# Minibinder design against a DUF6916 domain-containing protein

The starting design is a helical minibinder of 94 residues, modelled against a DUF6916 domain-containing protein from Gammaproteobacteria.

Target sequence: MIDRIGAEDFENLPDNSLAQRRDSGSVMLEVIEVVRLSAALRSVASFALILRENGARLWESQGIYVYDHPQHGELELFTVPIGSDAHGMRYEINFN

Starting design: MEELLELTDKEFLRYVREFDEYLKRKGYNFGRILSYVGFVIVYAKEEGIPLEEAVKEYFSENEIELEERGLRVEPSDALRIVEEFAEFVREKRS

Predicted starting complex, target first:
């Protein structure tokens, strides 16, 4: 199996959105940024994914959530709320 | 702290969750910093340098970029958090 997760796997999602599973069902989060972090310590290629729950006034607690990726299937990702913007609540996920 | 270099990606994610929960019960929120430690672990392994050195280098060299993303952390504080994380992992594995 040659399934590797890279930044490009989040740049062409249907409706530019990723499904996050919650107790009450899935919530679609918009991908608002895919940040390719500089190779600050030389050869490390890393990226961060910034997601937004549009219209949300409350945030989900920091922790691990299951996401449904159309090609990679279930992904368990540590998710950190980083504050709202004008359109909703934002979250950060770091990929190593 | 070198035991962190031995973790698989799955083990790392689990211990980050567990340590974050532990710290929250004590009133601390360092999970975001811990999520960046994964980058540092990979770097330390690739360069063959001690993890302590990699932690200091990463958080000092990337201070501006991290601050632009809303994360302000002193390198010495990051090091303390990683040291405590390593102790937590060691106790969980014993």

Binder helix 2 lies against target Q62, I64 and F78. Helix 3 runs across the strands bearing target V80, I82, E92 and N94 and reaches the loop around target L41 and R42, with helix 4 alongside.

All structures here are computed, and the effect of each change is inferred from how a prediction rates the interface, with nothing measured. Each step alters binder residues in the incumbent, the best design so far, and is compared with it.

## 1. N29Q+E65P

Binder N29, in a loop, hydrogen-bonds to target Q62, while E65 in helix 4 only grazes target L37 and S38. Together the changes are predicted to weaken binding greatly, and the starting design stays.

The variant has no reliable placement on the target. The longer glutamine may misplace the amide, or proline may disrupt the helix, but this step cannot separate the two.

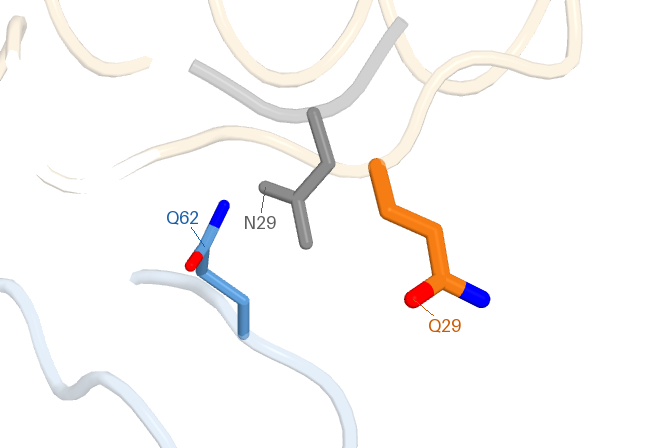
N29Q near target Q62, with the variant laid onto the earlier pose, the old side chain in gray, the new one in orange and target residues in blue. Throughout, dashed lines are the polar contacts of just the one model drawn; the discussion ignores those that don't recur across predictions.

## 2. Y22E+Y58F

Binder Y22 in helix 2 has no consistent target contact, and Y58 in helix 4 rests against target L41. Predicted affinity is higher, and both changes are carried forward.

E22 also stays off the target, while F58 lies against target L37 and A40. Binder E46 gains contact with target V44, and binder R69 forms a salt bridge with target E33. Dropping the hydroxyl may suit the nonpolar loop residues, although neither change can be credited alone.

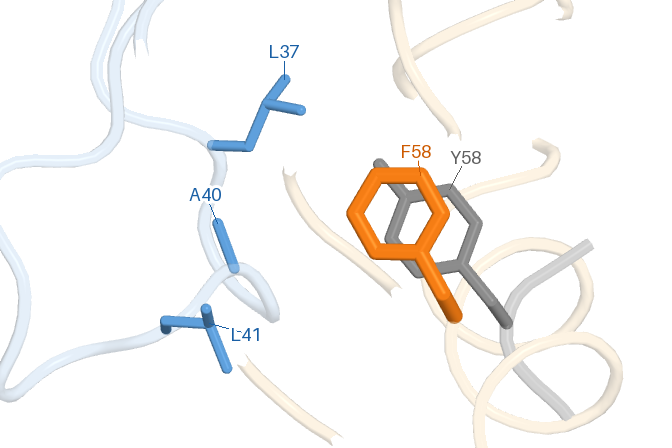
Y58F with target L37, A40 and L41.

## 3. Y36F

Binder Y36 in helix 3 touches target L37, E92 and N94 and hydrogen-bonds to E92. The predicted effect is strongly negative, so tyrosine stays.

No dependable pose emerges. Phenylalanine lacks only the hydroxyl, which suggests that the bond to the target carboxylate helps anchor this helix.

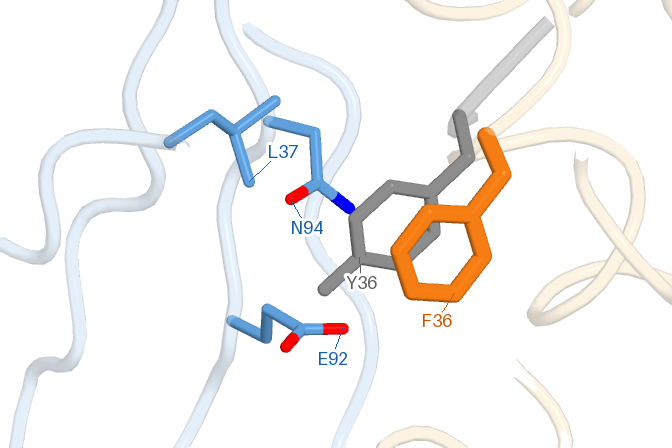
Y36F with target L37, E92 and N94.

## 4. Y36L

The same binder tyrosine, bonded to target E92 and touching target L37 and N94, becomes leucine. Predicted affinity is far lower, and the incumbent stands.

Again the binding mode is uncertain. Neither leucine nor phenylalanine can donate a side-chain hydrogen bond, so hydrophobic bulk alone seems insufficient here.

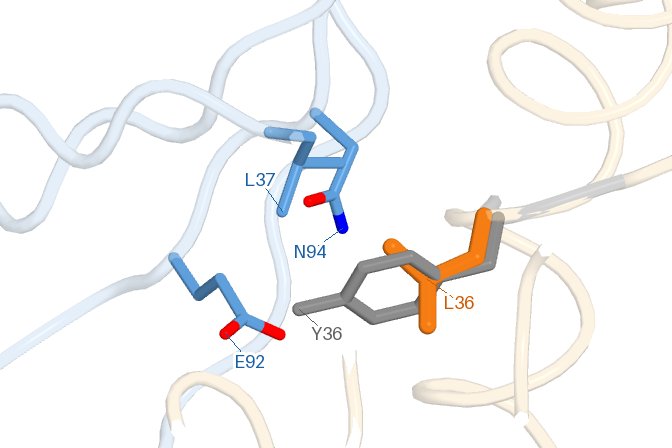
Y36L with target L37, E92 and N94.

## 5. G31A

Binder G31 in helix 3 makes only glancing contact with target Q62, F78 and V80. Alanine is predicted to strengthen binding substantially and joins the incumbent.

A31 nestles against those same residues. Binder D20 adds packing with target Q62 and binder S35 a backbone hydrogen bond to target N94, while binder V42 and E46 lose contacts around target S43 and V44. The methyl group probably fills a small gap, and alanine also favors a helix more than glycine does.

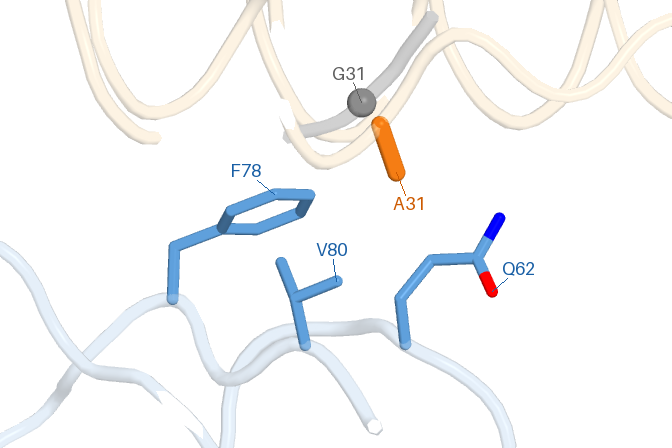
G31A with target Q62, F78 and V80.

## 6. R17G

Binder R17 in helix 2 leans on target I64. Predicted affinity is essentially unchanged, and arginine is retained.

G17 merely brushes target I64 and F78. Other contacts shift both ways: binder K24 bonds to the backbone of target Q62, for example, while binder F39 leaves target F47. The arginine's packing appears dispensable.

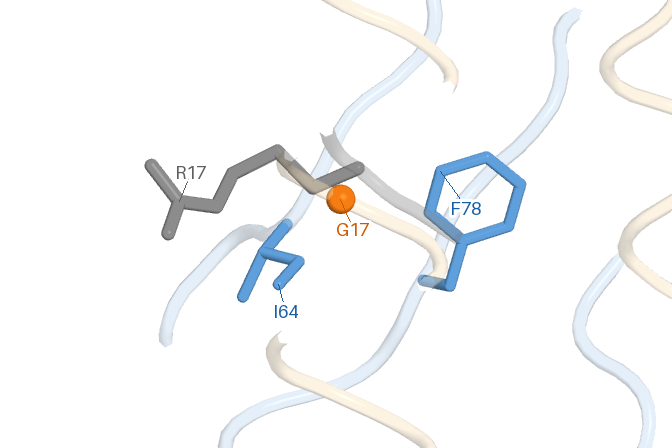
R17G with target I64 and F78.

## 7. F58M

In the incumbent, binder F58 only skims target L37, A40 and L41. The predicted effect of methionine is negative, so F58 remains.

M58 makes no lasting contact with the target. So little is lost that the contacts hardly explain the result, though the rigid ring may help support the binder's own helices.

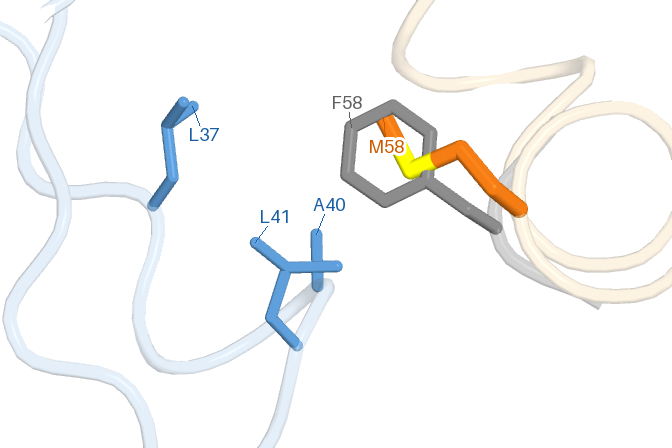
F58M with target L37, A40 and L41.

## 8. D20Y

Binder D20 in helix 2 hydrogen-bonds to target Q62 and sits against both Q62 and F78. Tyrosine is predicted to weaken binding sharply and is dropped.

The model cannot place this variant with confidence. A large ring probably crowds a space suited to aspartate, and it removes the carboxylate that pairs with the target glutamine.

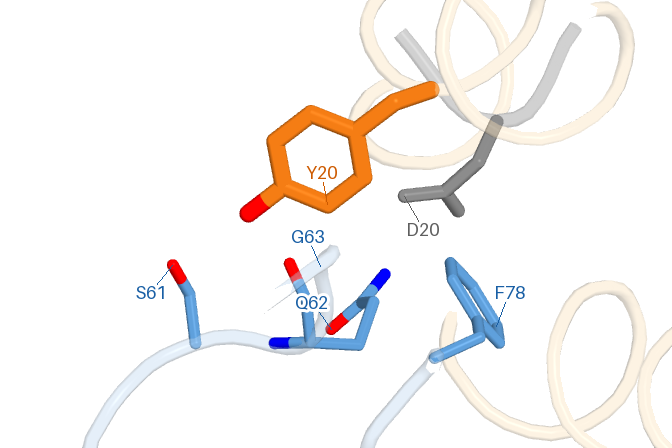
D20Y laid onto the earlier pose, with target S61, Q62, G63 and F78.

## 9. N62F

Binder N62 in helix 4 lies at the fringe of target L37, S38 and A39. With phenylalanine, predicted affinity is higher, and the variant becomes the incumbent.

F62 rests on target A40. Binder V42 and E46 now meet target L41, and E46 adds a backbone hydrogen bond to target R42. A few contacts disappear, including binder A31 with target V80 and binder Y36 with target N94. The ring likely covers the loop's nonpolar surface better than a short amide and helps it settle against helix 3.

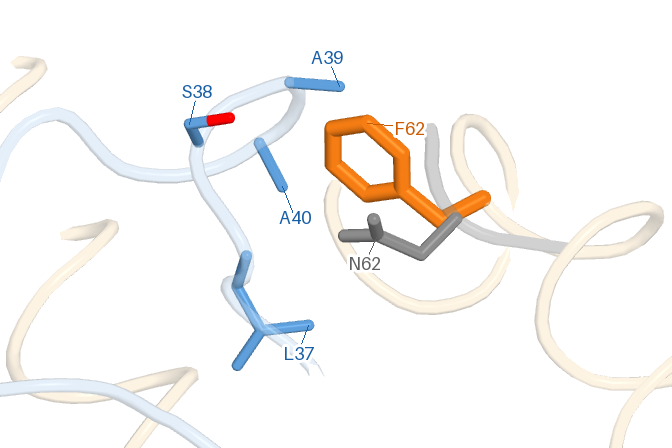
N62F with target L37, S38, A39 and A40.

## 10. L13F

Binder L13 in helix 2 fits against target I64, E76 and F78. The change has a large negative predicted effect, and leucine is kept.

No trustworthy pose is found. Both side chains are hydrophobic, so the likely problem is shape, with a broad, rigid ring fitting poorly in leucine's place.

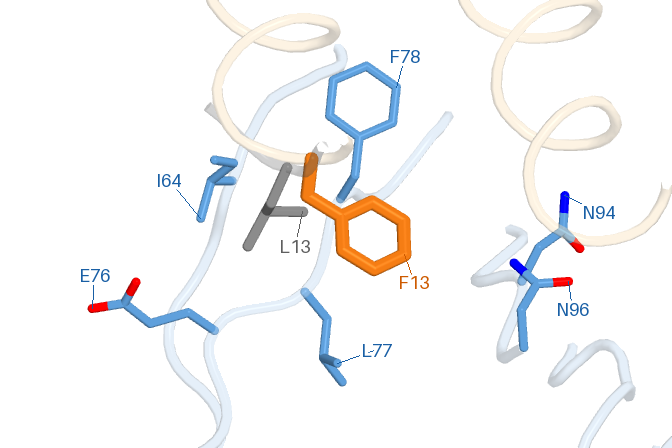
L13F laid onto the earlier pose, with target I64, E76, F78 and their neighbors.

## 11. E47Q

Binder E47 in helix 3 forms a salt bridge with target R42. The predicted effect is neutral, leaving the incumbent in place.

Q47 has no persistent target contact, and binder A31 regains target V80. The salt bridge seems to add little, as is common for charge pairs exposed to water.

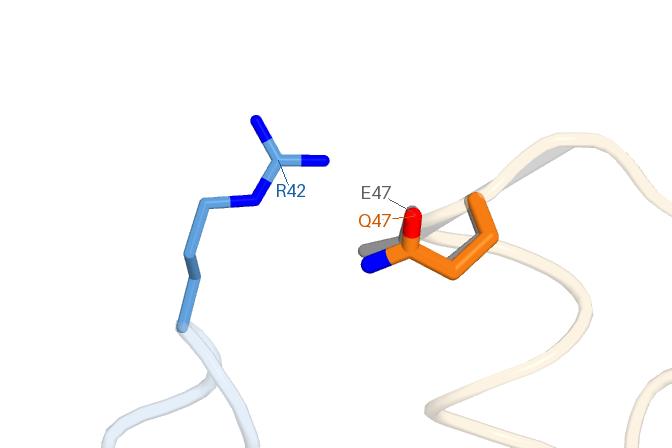
E47Q with target R42.

## 12. F62V+R69P

In helix 4, binder F62 covers target A40, while R69 pairs with target E33 and touches target V35. The combination is predicted to weaken binding, and neither change is adopted.

Both new residues lose touch with the target. Binder N29 also loses its bond to target Q62, although helix 3 gains some packing. Valine may be too short and proline may distort the helix, but their shares of the loss are unknown.

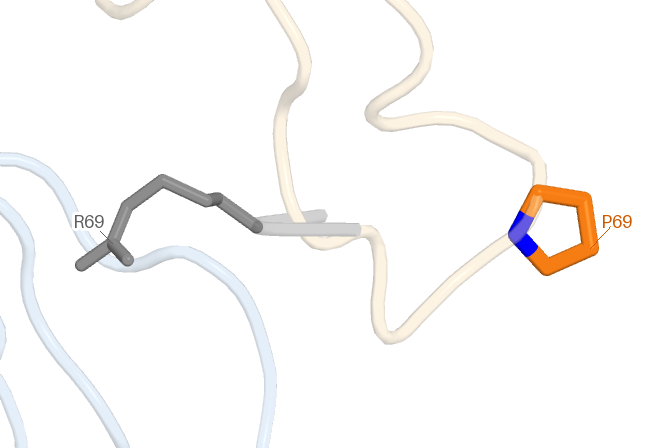
R69P with the old binder laid onto the new pose and no target residue near enough to draw.

## 13. Y43F

Binder Y43 in helix 3 lies against target L41. Predicted affinity stays about level, and tyrosine remains.

F43 makes the same contact. Unlike the hydroxyl of binder Y36, this one has no bonding partner on the target, which probably explains why the ring suffices.

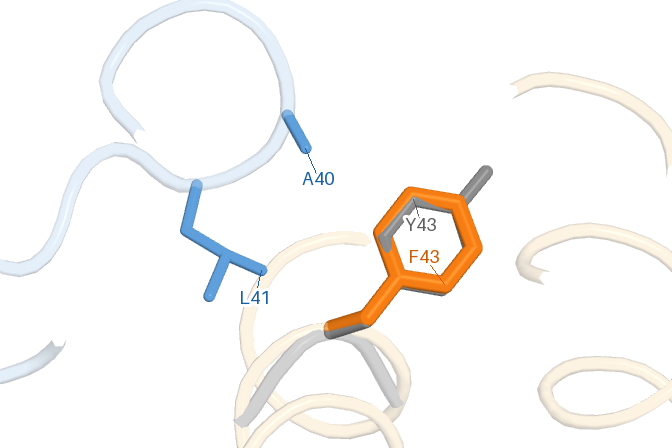
Y43F with target A40 and L41.

## 14. Y43W+E47L

Binder Y43 touches target L41, and binder E47 pairs with target R42. Predicted affinity is much lower, so the incumbent holds.

W43 reaches target A40 as well as L41, while L47 makes no stable contact. Despite added packing elsewhere on helix 3, binder E46 loses its backbone bond to target R42 and binder R69 its salt bridge to target E33. Since E47Q tolerates losing the charge pair, the larger ring or an exposed leucine is a likelier cause, though neither is tested alone.

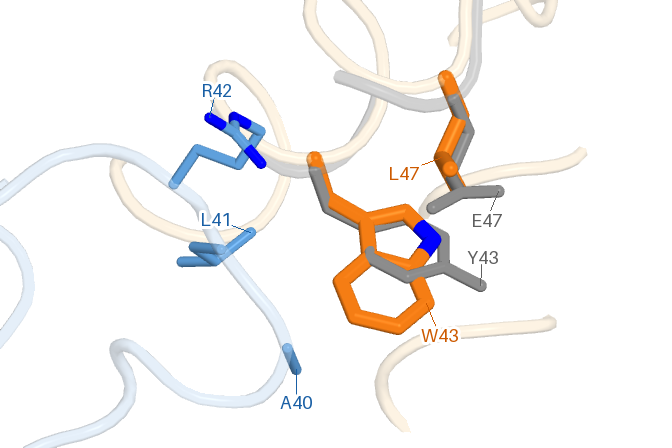
Y43W+E47L with target A40, L41 and R42.

## 15. E46V

Binder E46 in helix 3 packs against target L41 and R42 and hydrogen-bonds to the backbone of target R42 and S43. The predicted effect is negative, and glutamate stays.

V46 keeps only the packing with target R42. Binder F58 gains contact with target L41 as binder V42 loses it. Valine's side chain cannot accept hydrogen bonds, which probably loosens the hold on this loop.

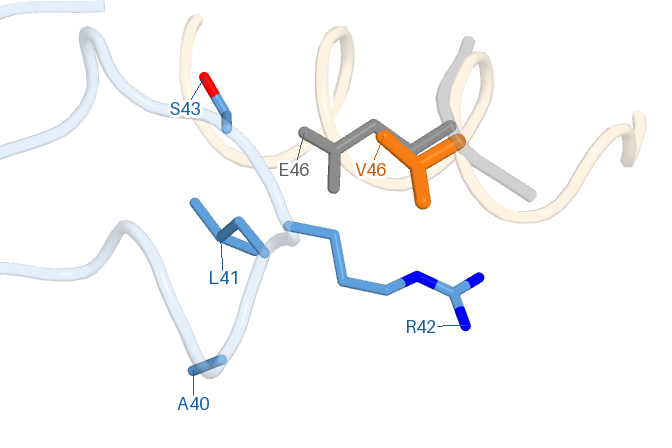
E46V with target A40, L41, R42 and S43.

## 16. F62Y

Binder F62 sits on target A40 from helix 4. Tyrosine leaves predicted binding much the same and is not carried forward.

Y62 touches target L37 as well as A40. The shared aromatic ring appears to do the work, with room for a hydroxyl but no evident benefit from it.

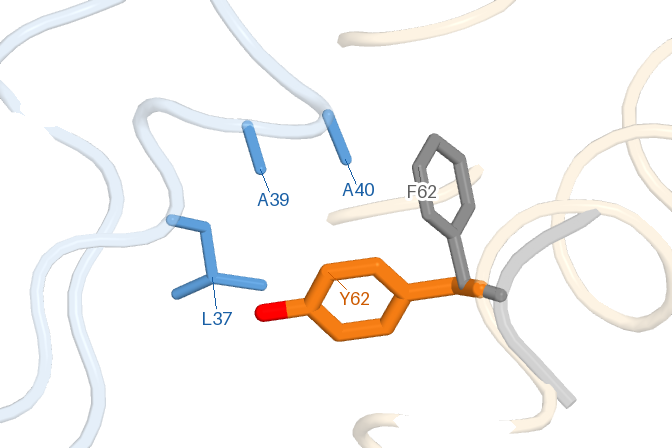
F62Y with target L37, A39 and A40.

## 17. R69N

Binder R69 makes a salt bridge with target E33 and lies along target V35. Asparagine is predicted to weaken binding, so arginine is retained.

N69 only brushes target I82 and R90, while binder A31 regains target V80. Asparagine, like the earlier proline, lacks the reach and positive charge that seem to suit this acidic spot.

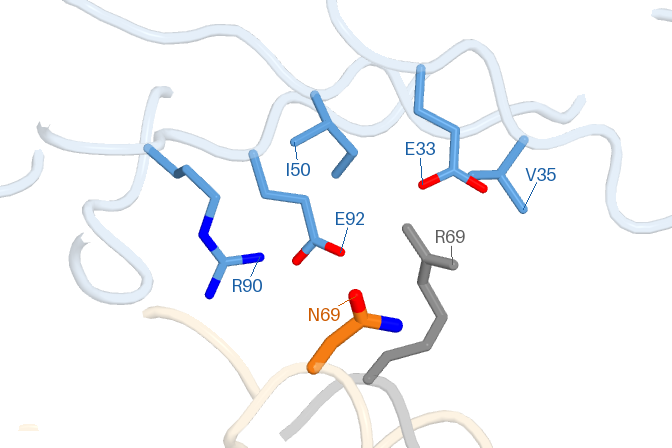
R69N with target E33, V35, I50, R90 and E92.

## The resulting design

The best design overall comes from step 9 and carries Y22E+G31A+Y58F+N62F. Its predicted affinity is far higher than that of the start, and its interface is modelled with confidence.

Final sequence: MEELLELTDKEFLRYVREFDEELKRKGYNFARILSYVGFVIVYAKEEGIPLEEAVKEFFSEFEIELEERGLRVEPSDALRIVEEFAEFVREKRS

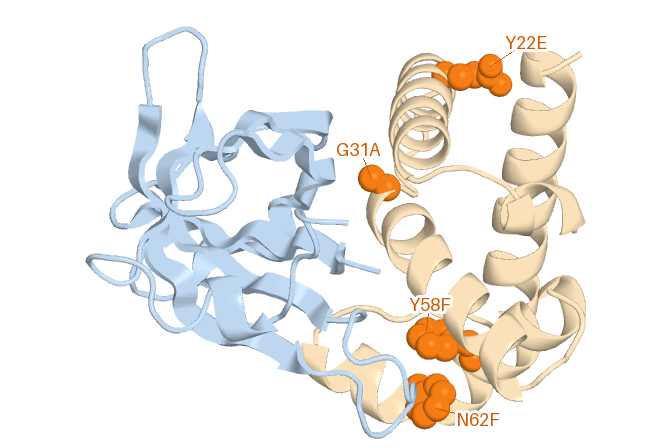
The final complex, with the target in pale blue, the binder in pale orange and side chains that differ from the start as orange spheres.

## What this target wants from a binder

Around target Q62, I64 and F78, the predictions favor a close fit from modest side chains: leucine at binder position 13, aspartate at 20 and alanine at 31. Across the strands, they favor tyrosine at binder 36 to bond with target E92, and a long, positive side chain at binder 69 for target E33. Binder V16, R32, S35 and F39 also line the interface but are never varied, and binder N29 is changed only in a pair.

Along the target loop from L37 to S43, the predictions favor glutamate at binder 46 for backbone hydrogen bonds, phenylalanine or tyrosine at binder 43 and 62, and phenylalanine over methionine at binder 58. Binder 17 tolerates glycine, and binder 47 tolerates glutamine.

The changes predicted to be costly, and so best avoided, are aromatic rings at binder 13 or 20, loss of the hydroxyl at 36, valine at 46, asparagine at 69 and the Y43W+E47L pair. Both variants with proline in helix 4 also have lower predicted affinity, though each carries a second change.